# Refining a minibinder against an Elizabethkingia miricola DUF3347 protein

The binder covers a largely helical face of the DUF3347 domain-containing protein from Elizabethkingia miricola. This surface mixes acidic and basic side chains with small hydrophobic patches.

Target sequence: MRNIIITALIGLSLSACADKKIKSEDKERQNIINKNNSEDVTGAEEPETPFSVKEIISSYLSIKNALTKDDGEATAEAAKKLFETLETTNADTLDKEKKSIFIDIYESIRENAEHISTNAGNVEHQREHFALLSRDINDLTDNFGTAGLKLYLDFCPMYNKQKGAVWVSEKKEIINPYYGPKMSDCGSVKKEL

Starting minibinder, 63 residues: MLEEFEKEAERLLKELREAKEAGDELEFMEIRQSLRVLFTKMVKNGFSEEADKYSKIRKEIKK

Folding the sequences together gives this model.
Amino acid sequence: MRNIIITALIGLSLSACADKKIKSEDKERQNIINKNNSEDVTGAEEPETPFSVKEIISSYLSIKNALTKDDGEATAEAAKKLFETLETTNADTLDKEKKSIFIDIYESIRENAEHISTNAGNVEHQREHFALLSRDINDLTDNFGTAGLKLYLDFCPMYNKQKGAVWVSEKKEIINPYYGPKMSDCGSVKKEL
Amino acid sequence: MLEEFEKEAERLLKELREAKEAGDELEFMEIRQSLRVLFTKMVKNGFSEEADKYSKIRKEIKK
């Protein structure tokens, strides 16, 4: 099992976190923003540092969108990006229990993404792993939230010999990733995440 | 409630071993997801020590 290799990003912590961006000069507007300590107070109410599931979810959505077009090559490329995104996700600020939960989900996401990324010529196999990946993403949002994204949990009852399968979408409109154009409207919104 | 959780954990672990022996990778991965969800539920219901026991057993069962 490979470790989460995000250490390359940690080396940058010695250089000032993104504060260079914070203090990038906006003349008078910087002064106004700095005087408005409500942002600092508001920031204090959100104690987390850079942990976020946003990039994982966004990369997943690229896989979903490629599958809605029946495009195995784009699907594989998007899964490669998800794999790379996982390598840069920093879980070190999570408490012990949350970190353990994240690592279990992370390993499953990475495994499914690998299968999808290496099967560009077999959209059916990509969809089998996408179904498992979609369950992992739903589980991720249950434990860590949606990072401010408006997301829907959708369900198609016909996929996998009528066993059904879920997916997560950024759109309320049903555009099915399991059948693509053949049956793009199969499914319904199960709940908002 | 603990007895029902442990019964389900033991059932899923048996199925996990069977999926491994059959070489059924998709089934194996699906059962692992189900065990993760069960262990999280056990922890939320105050059964962290028992969930940890089954989680260690699960980790010994590799593809």

All structures and outcomes here are computed predictions, and real binding may differ.

The binder's second helix supplies most of the starting contacts, including those with target E111, L132, R135 and D136, while its third helix reaches target D104. Each mutant is built on the best design so far, called the baseline, and compared with it.

## 1. S34N and K63F

Binder S34 grazes target R135, while K63, the binder's last residue, forms a salt bridge with target E111. Changing both brings a predicted gain, and this mutant becomes the baseline.

N34 hydrogen bonds to target R135, whereas F63 finds no lasting partner. The longer reach of asparagine may explain the gain, although the changes are not tested separately.

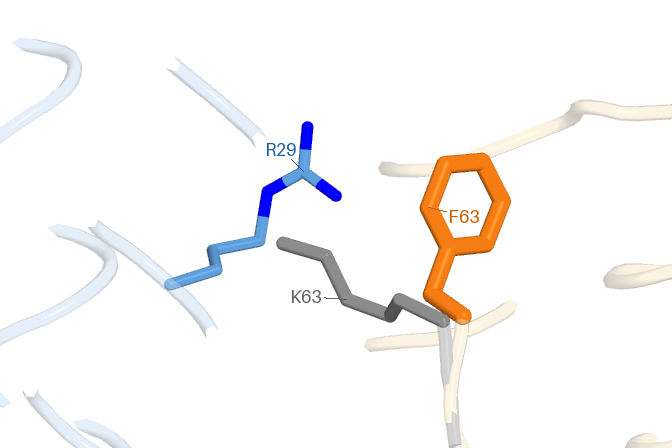
K63F is shown near target R29, with the old binder overlaid on the new pose, the old side chain gray, the new one orange and target residues blue. Here and below, any dashes link polar atoms that lie close in one sampled model; only those that persist from model to model count as bonds in the text.

## 2. E25K and L26K

Early in the binder's second helix, E25 hydrogen bonds to target H115, and L26 rests against target E128 and H129. With lysine at both positions, predicted affinity falls sharply.

The binder shifts, K25 only brushes target H115, and K26 makes no stable contact. Binder E30 also loses its hold on target L132 and R135. Removing the leucine's packing may unseat this end of the helix.

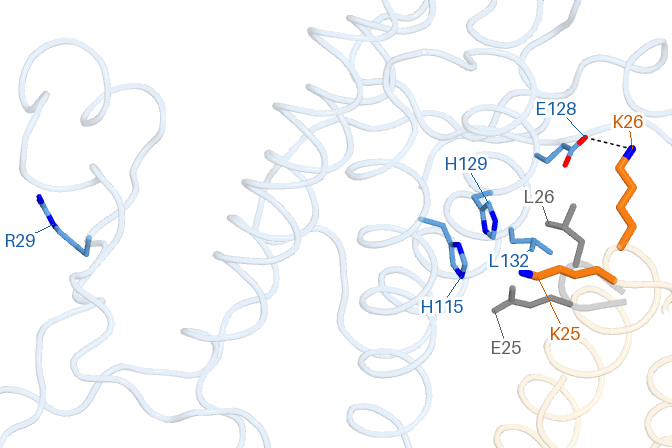
L26K and E25K are shown with target R29, H115, E128, H129 and L132.

## 3. K62L

K62 lies in the binder's tail and has no regular contact with the target. The leucine mutant scores below the baseline.

L62 is equally unengaged, and although binder R32 and R36 gain salt bridges to target D104, the contacts do not explain the loss.

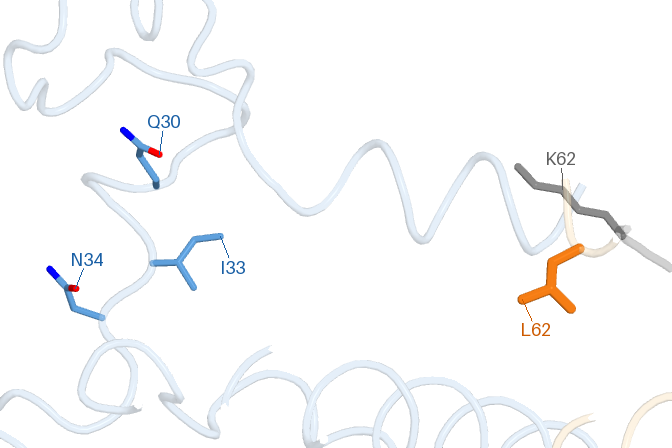
K62L appears with target residues Q30, I33 and N34.

## 4. N34W

Binder N34, midway along the second helix, hydrogen bonds to target R135. Tryptophan here is expected to reduce affinity.

The ring lies against target R135 without the hydrogen bond, and binder E30 loses its salt bridge to target K163. Bulk seems a poor substitute for a compact polar contact here.

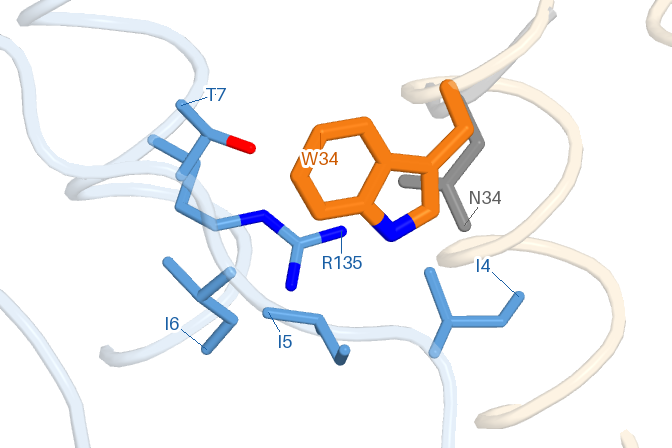
N34W is drawn with target R135 and I4 through T7.

## 5. Q33Y and N34W

Binder Q33 nestles against target L132 and R135, hydrogen bonding to the L132 backbone, R135 and D136. Its neighbour N34 also bonds to target R135. Making both aromatic causes a large predicted loss.

The pose moves and these hydrogen bonds disappear, leaving Y33 against target R135 and W34 scarcely reaching it. Since N34W alone costs less, disruption of the glutamine's network probably adds to the damage.

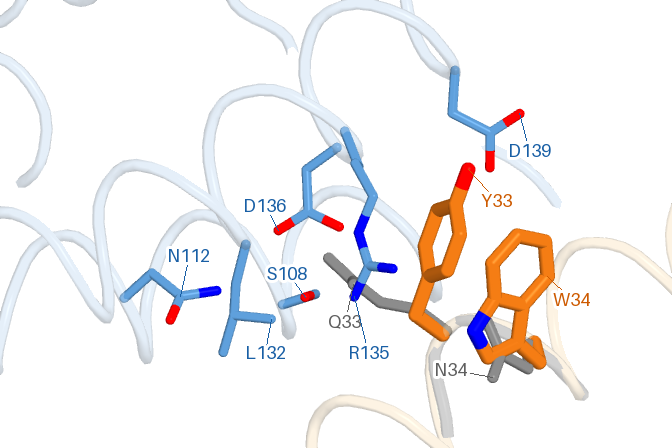
Q33Y and N34W are shown among target residues including L132, R135 and D136.

## 6. V43M

Near the far end of the binder's second helix, V43 only just reaches target E97. With methionine, the modelled interface improves, and V43M joins the baseline.

The binder adjusts its pose, and M43 packs against target E97 and I101. A longer, flexible side chain likely spans a gap that valine leaves open.

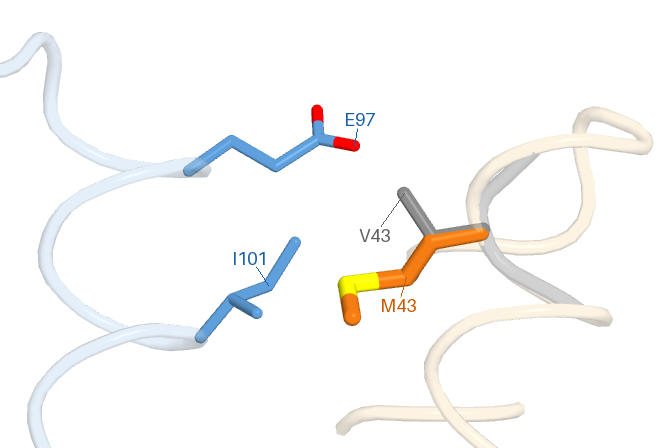
V43M is shown with target E97 and I101, the old binder overlaid on the new pose.

## 7. E25S and L38E

Binder E25 hydrogen bonds to target H115 but sits near the similarly charged target E111. L38, on the same binder helix, has no persistent target contact. Predicted affinity falls for this pair.

Neither new residue engages the target. Losing the histidine contact may outweigh any relief from repulsion, or E38 may disturb the binder's own packing.

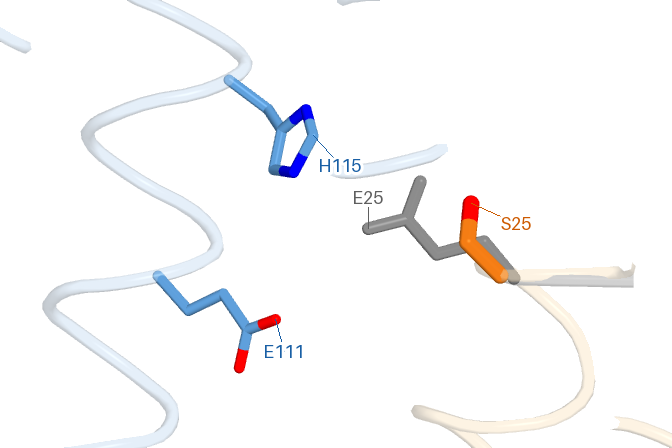
E25S appears with target E111 and H115.

## 8. E25R and K44E

These changes lie at opposite ends of the binder's second helix, where E25 hydrogen bonds to target H115 and K44 to target N143. The result is a predicted loss.

In a shifted pose, R25 forms a salt bridge with target E111 and leans on H115, while E44 loses contact. The missing bond to target N143 may contribute, and the new charge pair is not enough to carry the mutant.

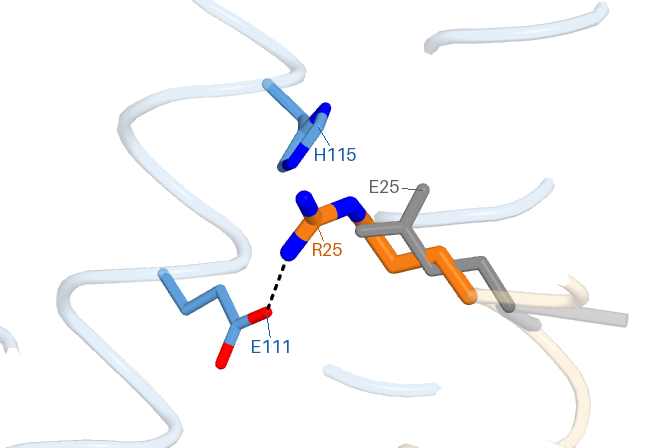
E25R is drawn beside target E111 and H115.

## 9. Q33A and R36S

Binder Q33 hydrogen bonds to target L132, R135 and D136. One turn along, R36 lies across target D104 and I105 and forms salt bridges with target D136 and D139. Shortening both is expected to reduce affinity greatly.

The binder can no longer be placed reliably on the target, so new contacts cannot be assigned. This suggests that the original pair anchors the interface.

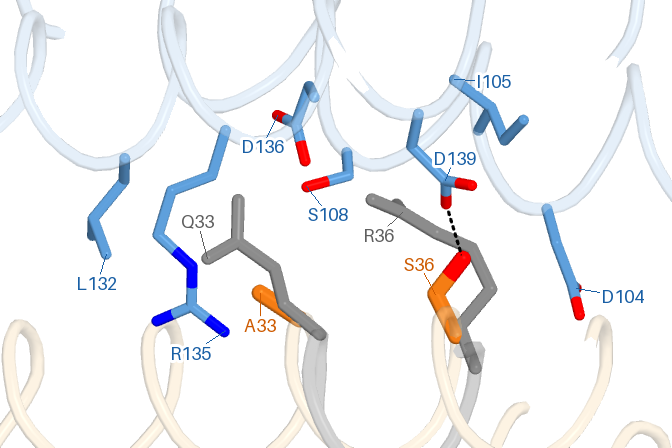
Q33A and R36S are shown with target residues including I105, L132, R135, D136 and D139.

## 10. N34T and S55D

Binder N34 bonds to target R135, while S55, in the third helix, has no settled target partner. This mutant scores below the baseline.

T34 preserves the hydrogen bond, but D55 brings negative charge close to target D104. Repulsion is a plausible cause, though threonine may also suit the helix less well.

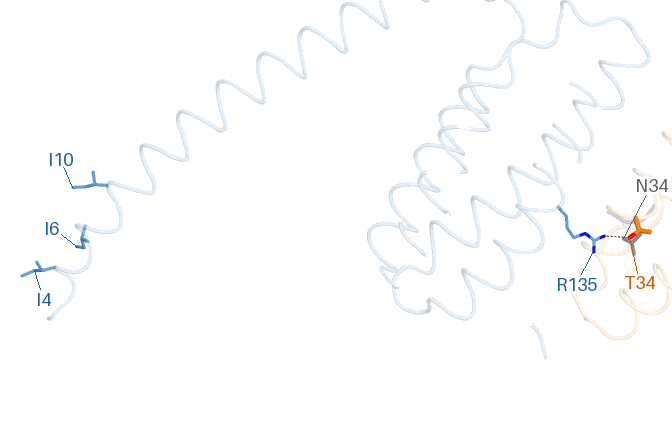
N34T appears with target I4, I6, I10 and R135.

## 11. N34W and K41L

In the binder's second helix, N34 hydrogen bonds to target R135, and K41 makes no sustained target contact. The modelled interface deteriorates markedly when both change.

W34 trades the bond for packing, binder M29 parts from target L132, and binder E30 loses target K163. This echoes the earlier tryptophan result. L41 remains unengaged, so its share is unclear.

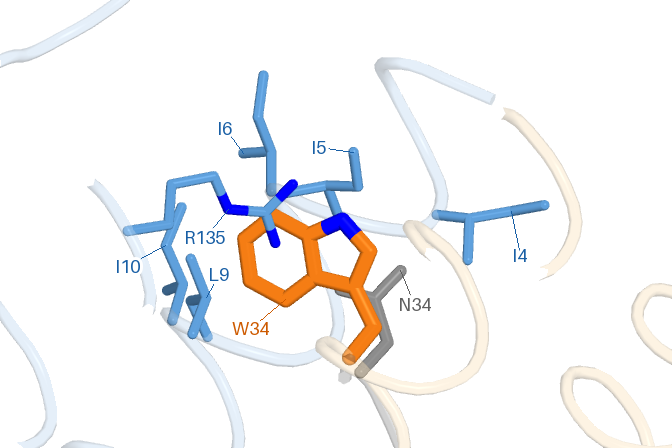
N34W is shown with target R135, I4, I5, I6, L9 and I10.

## 12. E25K and S48I

Binder E25 sits near target E111 and bonds to H115, while S48, in the binder's third helix, skims target E97. Together the changes give a predicted loss.

K25 exchanges the histidine bond for a salt bridge with target E111, I48 has no stable contact, and binder K44 gains a bridge to target D142. The lost contacts may matter more than the new ones, but the cause is unresolved.

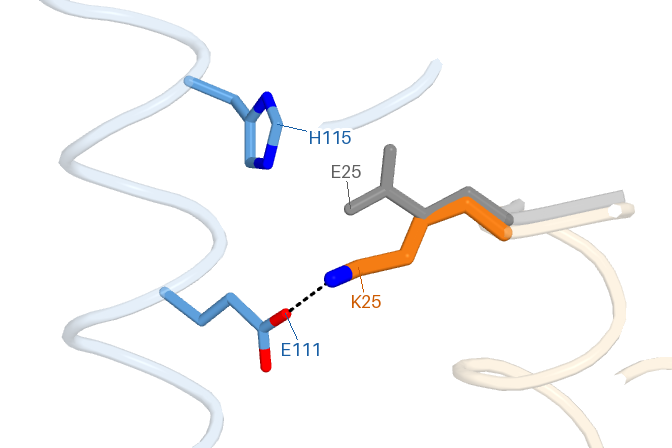
E25K is drawn with target E111 and H115.

## 13. E30Y and T40I

Binder E30 touches target L132 and forms salt bridges with target R135 and K163. Farther along the helix, T40 lightly contacts target I101 and N143. Predicted affinity rises, and both changes enter the baseline.

Y30 packs against target L132 and R135 and hydrogen bonds to the arginine, including through backbone. I40 settles on target I101, while binder E25 loses its bond to target H115. Better coverage of these hydrophobic patches probably compensates for the salt bridges, although neither change can be credited alone.

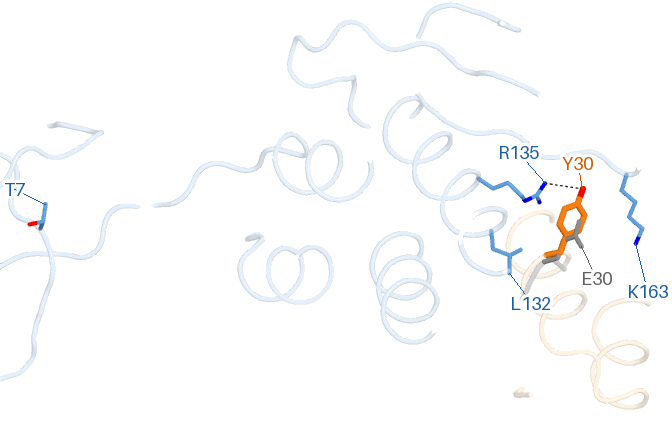
E30Y is shown with target T7, L132, R135 and K163.

## 14. Q33E and R36Y

Binder Q33 and R36 both engage target D136, the glutamine also bonding to target L132 and R135 and the arginine to target D139. Their replacement scores far below the baseline.

E33 gains a salt bridge to target R135 but loses the L132 backbone bond and puts negative charge beside D136. Y36 offers the target aspartates hydrogen bonds without a positive charge, and binder Y30 loses its bonds to target R135. This acidic patch appears to need a countercharge.

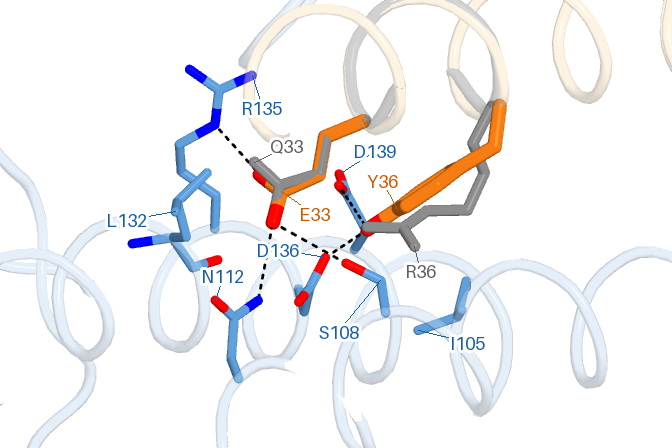
R36Y and Q33E appear with target residues including R135, D136 and D139, the old binder overlaid on the new pose.

## 15. N34K and M43F

Binder N34 bonds to target R135, and M43 covers target E97 and I101. These changes are expected to reduce affinity.

Binder K34 and Y30 both lack hydrogen bonds to target R135, and F43 merely grazes target E97. Lysine is probably a poor neighbour for arginine, and a rigid ring may not follow the surface as methionine does.

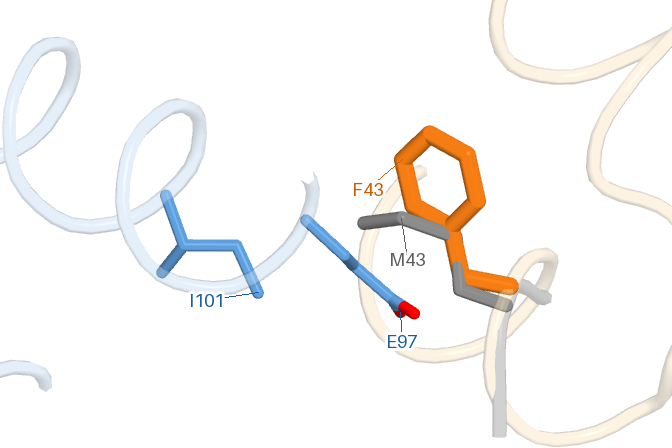
M43F is drawn with target E97 and I101.

## 16. E25D and M29Q

Binder E25 now simply lies near target E111, while M29 packs against target E111, H129 and L132. Predicted affinity is essentially unchanged, and the baseline stays.

D25 retains the like-charge pairing. Q29 gives up target H129 but adds hydrogen bonds to target E111 and N112, so polar contacts may offset reduced packing.

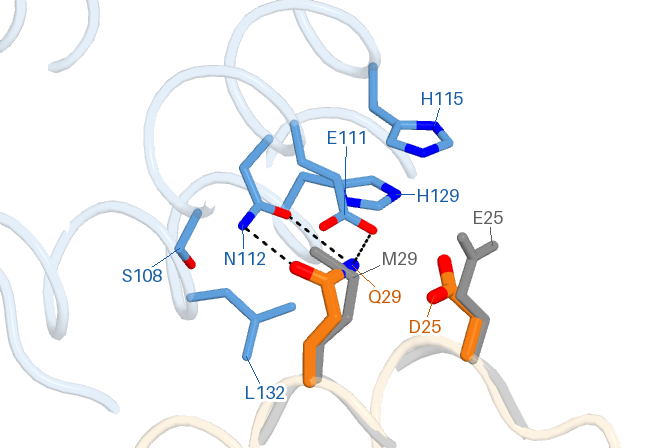
M29Q and E25D are shown with target residues including E111, N112, H129 and L132.

## 17. E25R

Binder E25, still close to the negative charge of target E111, now changes alone. The mutant scores about level with the baseline and is not carried forward.

The pose shifts, and R25 only brushes target E111 and H115. With the histidine bond already absent from this baseline, the position seems to contribute little.

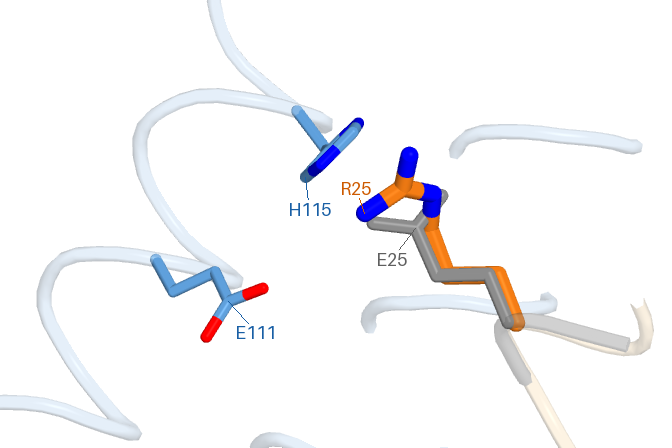
E25R appears alongside target E111 and H115.

## 18. I40V and R58K

Binder I40 rests on target I101, and R58 reaches from the third helix to form a salt bridge with target D104. There is no clear predicted gain or loss, so the baseline is retained.

V40 and K58 keep these contacts despite a shift in pose, suggesting that both sites tolerate similar chemistry.

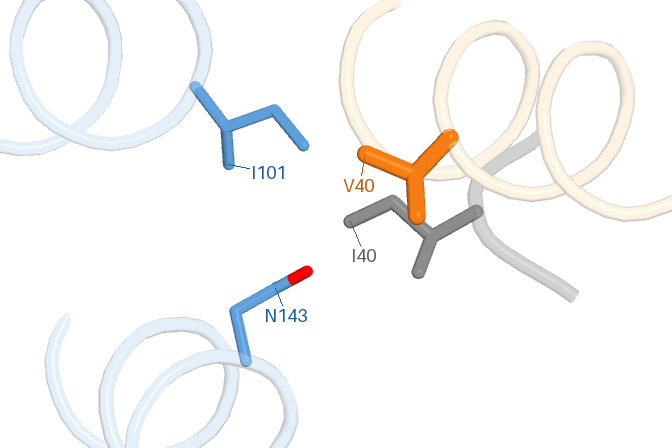
I40V is shown with target I101 and N143.

## What this target wants from a binder

The best design is mutant 13, which carries E30Y, S34N, T40I, V43M and K63F. It shows a large predicted gain over the start, and its interface is modelled with confidence.

Final sequence: MLEEFEKEAERLLKELREAKEAGDELEFMYIRQNLRVLFIKMMKNGFSEEADKYSKIRKEIKF

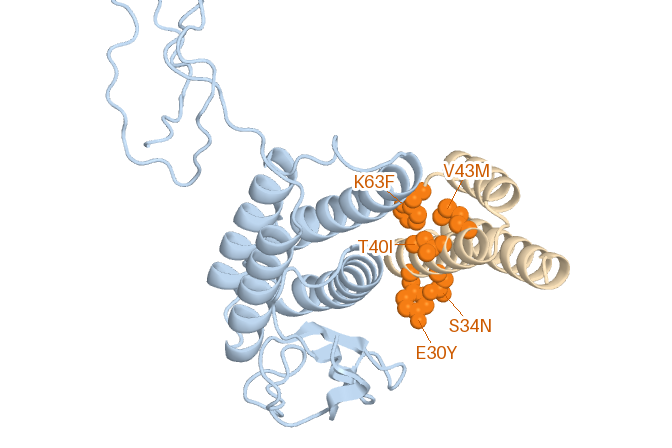
The final complex shows the target in pale blue and the binder in pale orange, with side chains that differ from the start as orange spheres.

The predictions favor a binder helix with a polar centre and packing on either side. At the centre, Q33 both donates and accepts hydrogen bonds around target L132, R135 and D136, while R36 supplies positive charge to target D136 and D139. Every mutant that alters this centre suffers a large predicted loss, although neither position is changed alone. Beside them, a compact hydrogen bonding residue, N34, suits target R135.

On one side, binder L26, M29 and Y30 cover the region around target H129 and L132, with glutamine apparently tolerated at 29. On the other, the predictions favor aliphatic side chains against target I101: isoleucine or valine at binder position 40 and flexible methionine at 43, the only change shown to help by itself. A basic residue at binder position 58 complements target D104.

The designs to avoid, on these predictions, place tryptophan at binder position 34 or strip out the central hydrogen bonds and charge. Paired changes also caution against lysine at 26 or 34, phenylalanine at 43, and acidic residues near target D104 or D136. Making binder position 25 positive to match target E111 brings no predicted gain in any mutant tried, even when a salt bridge forms.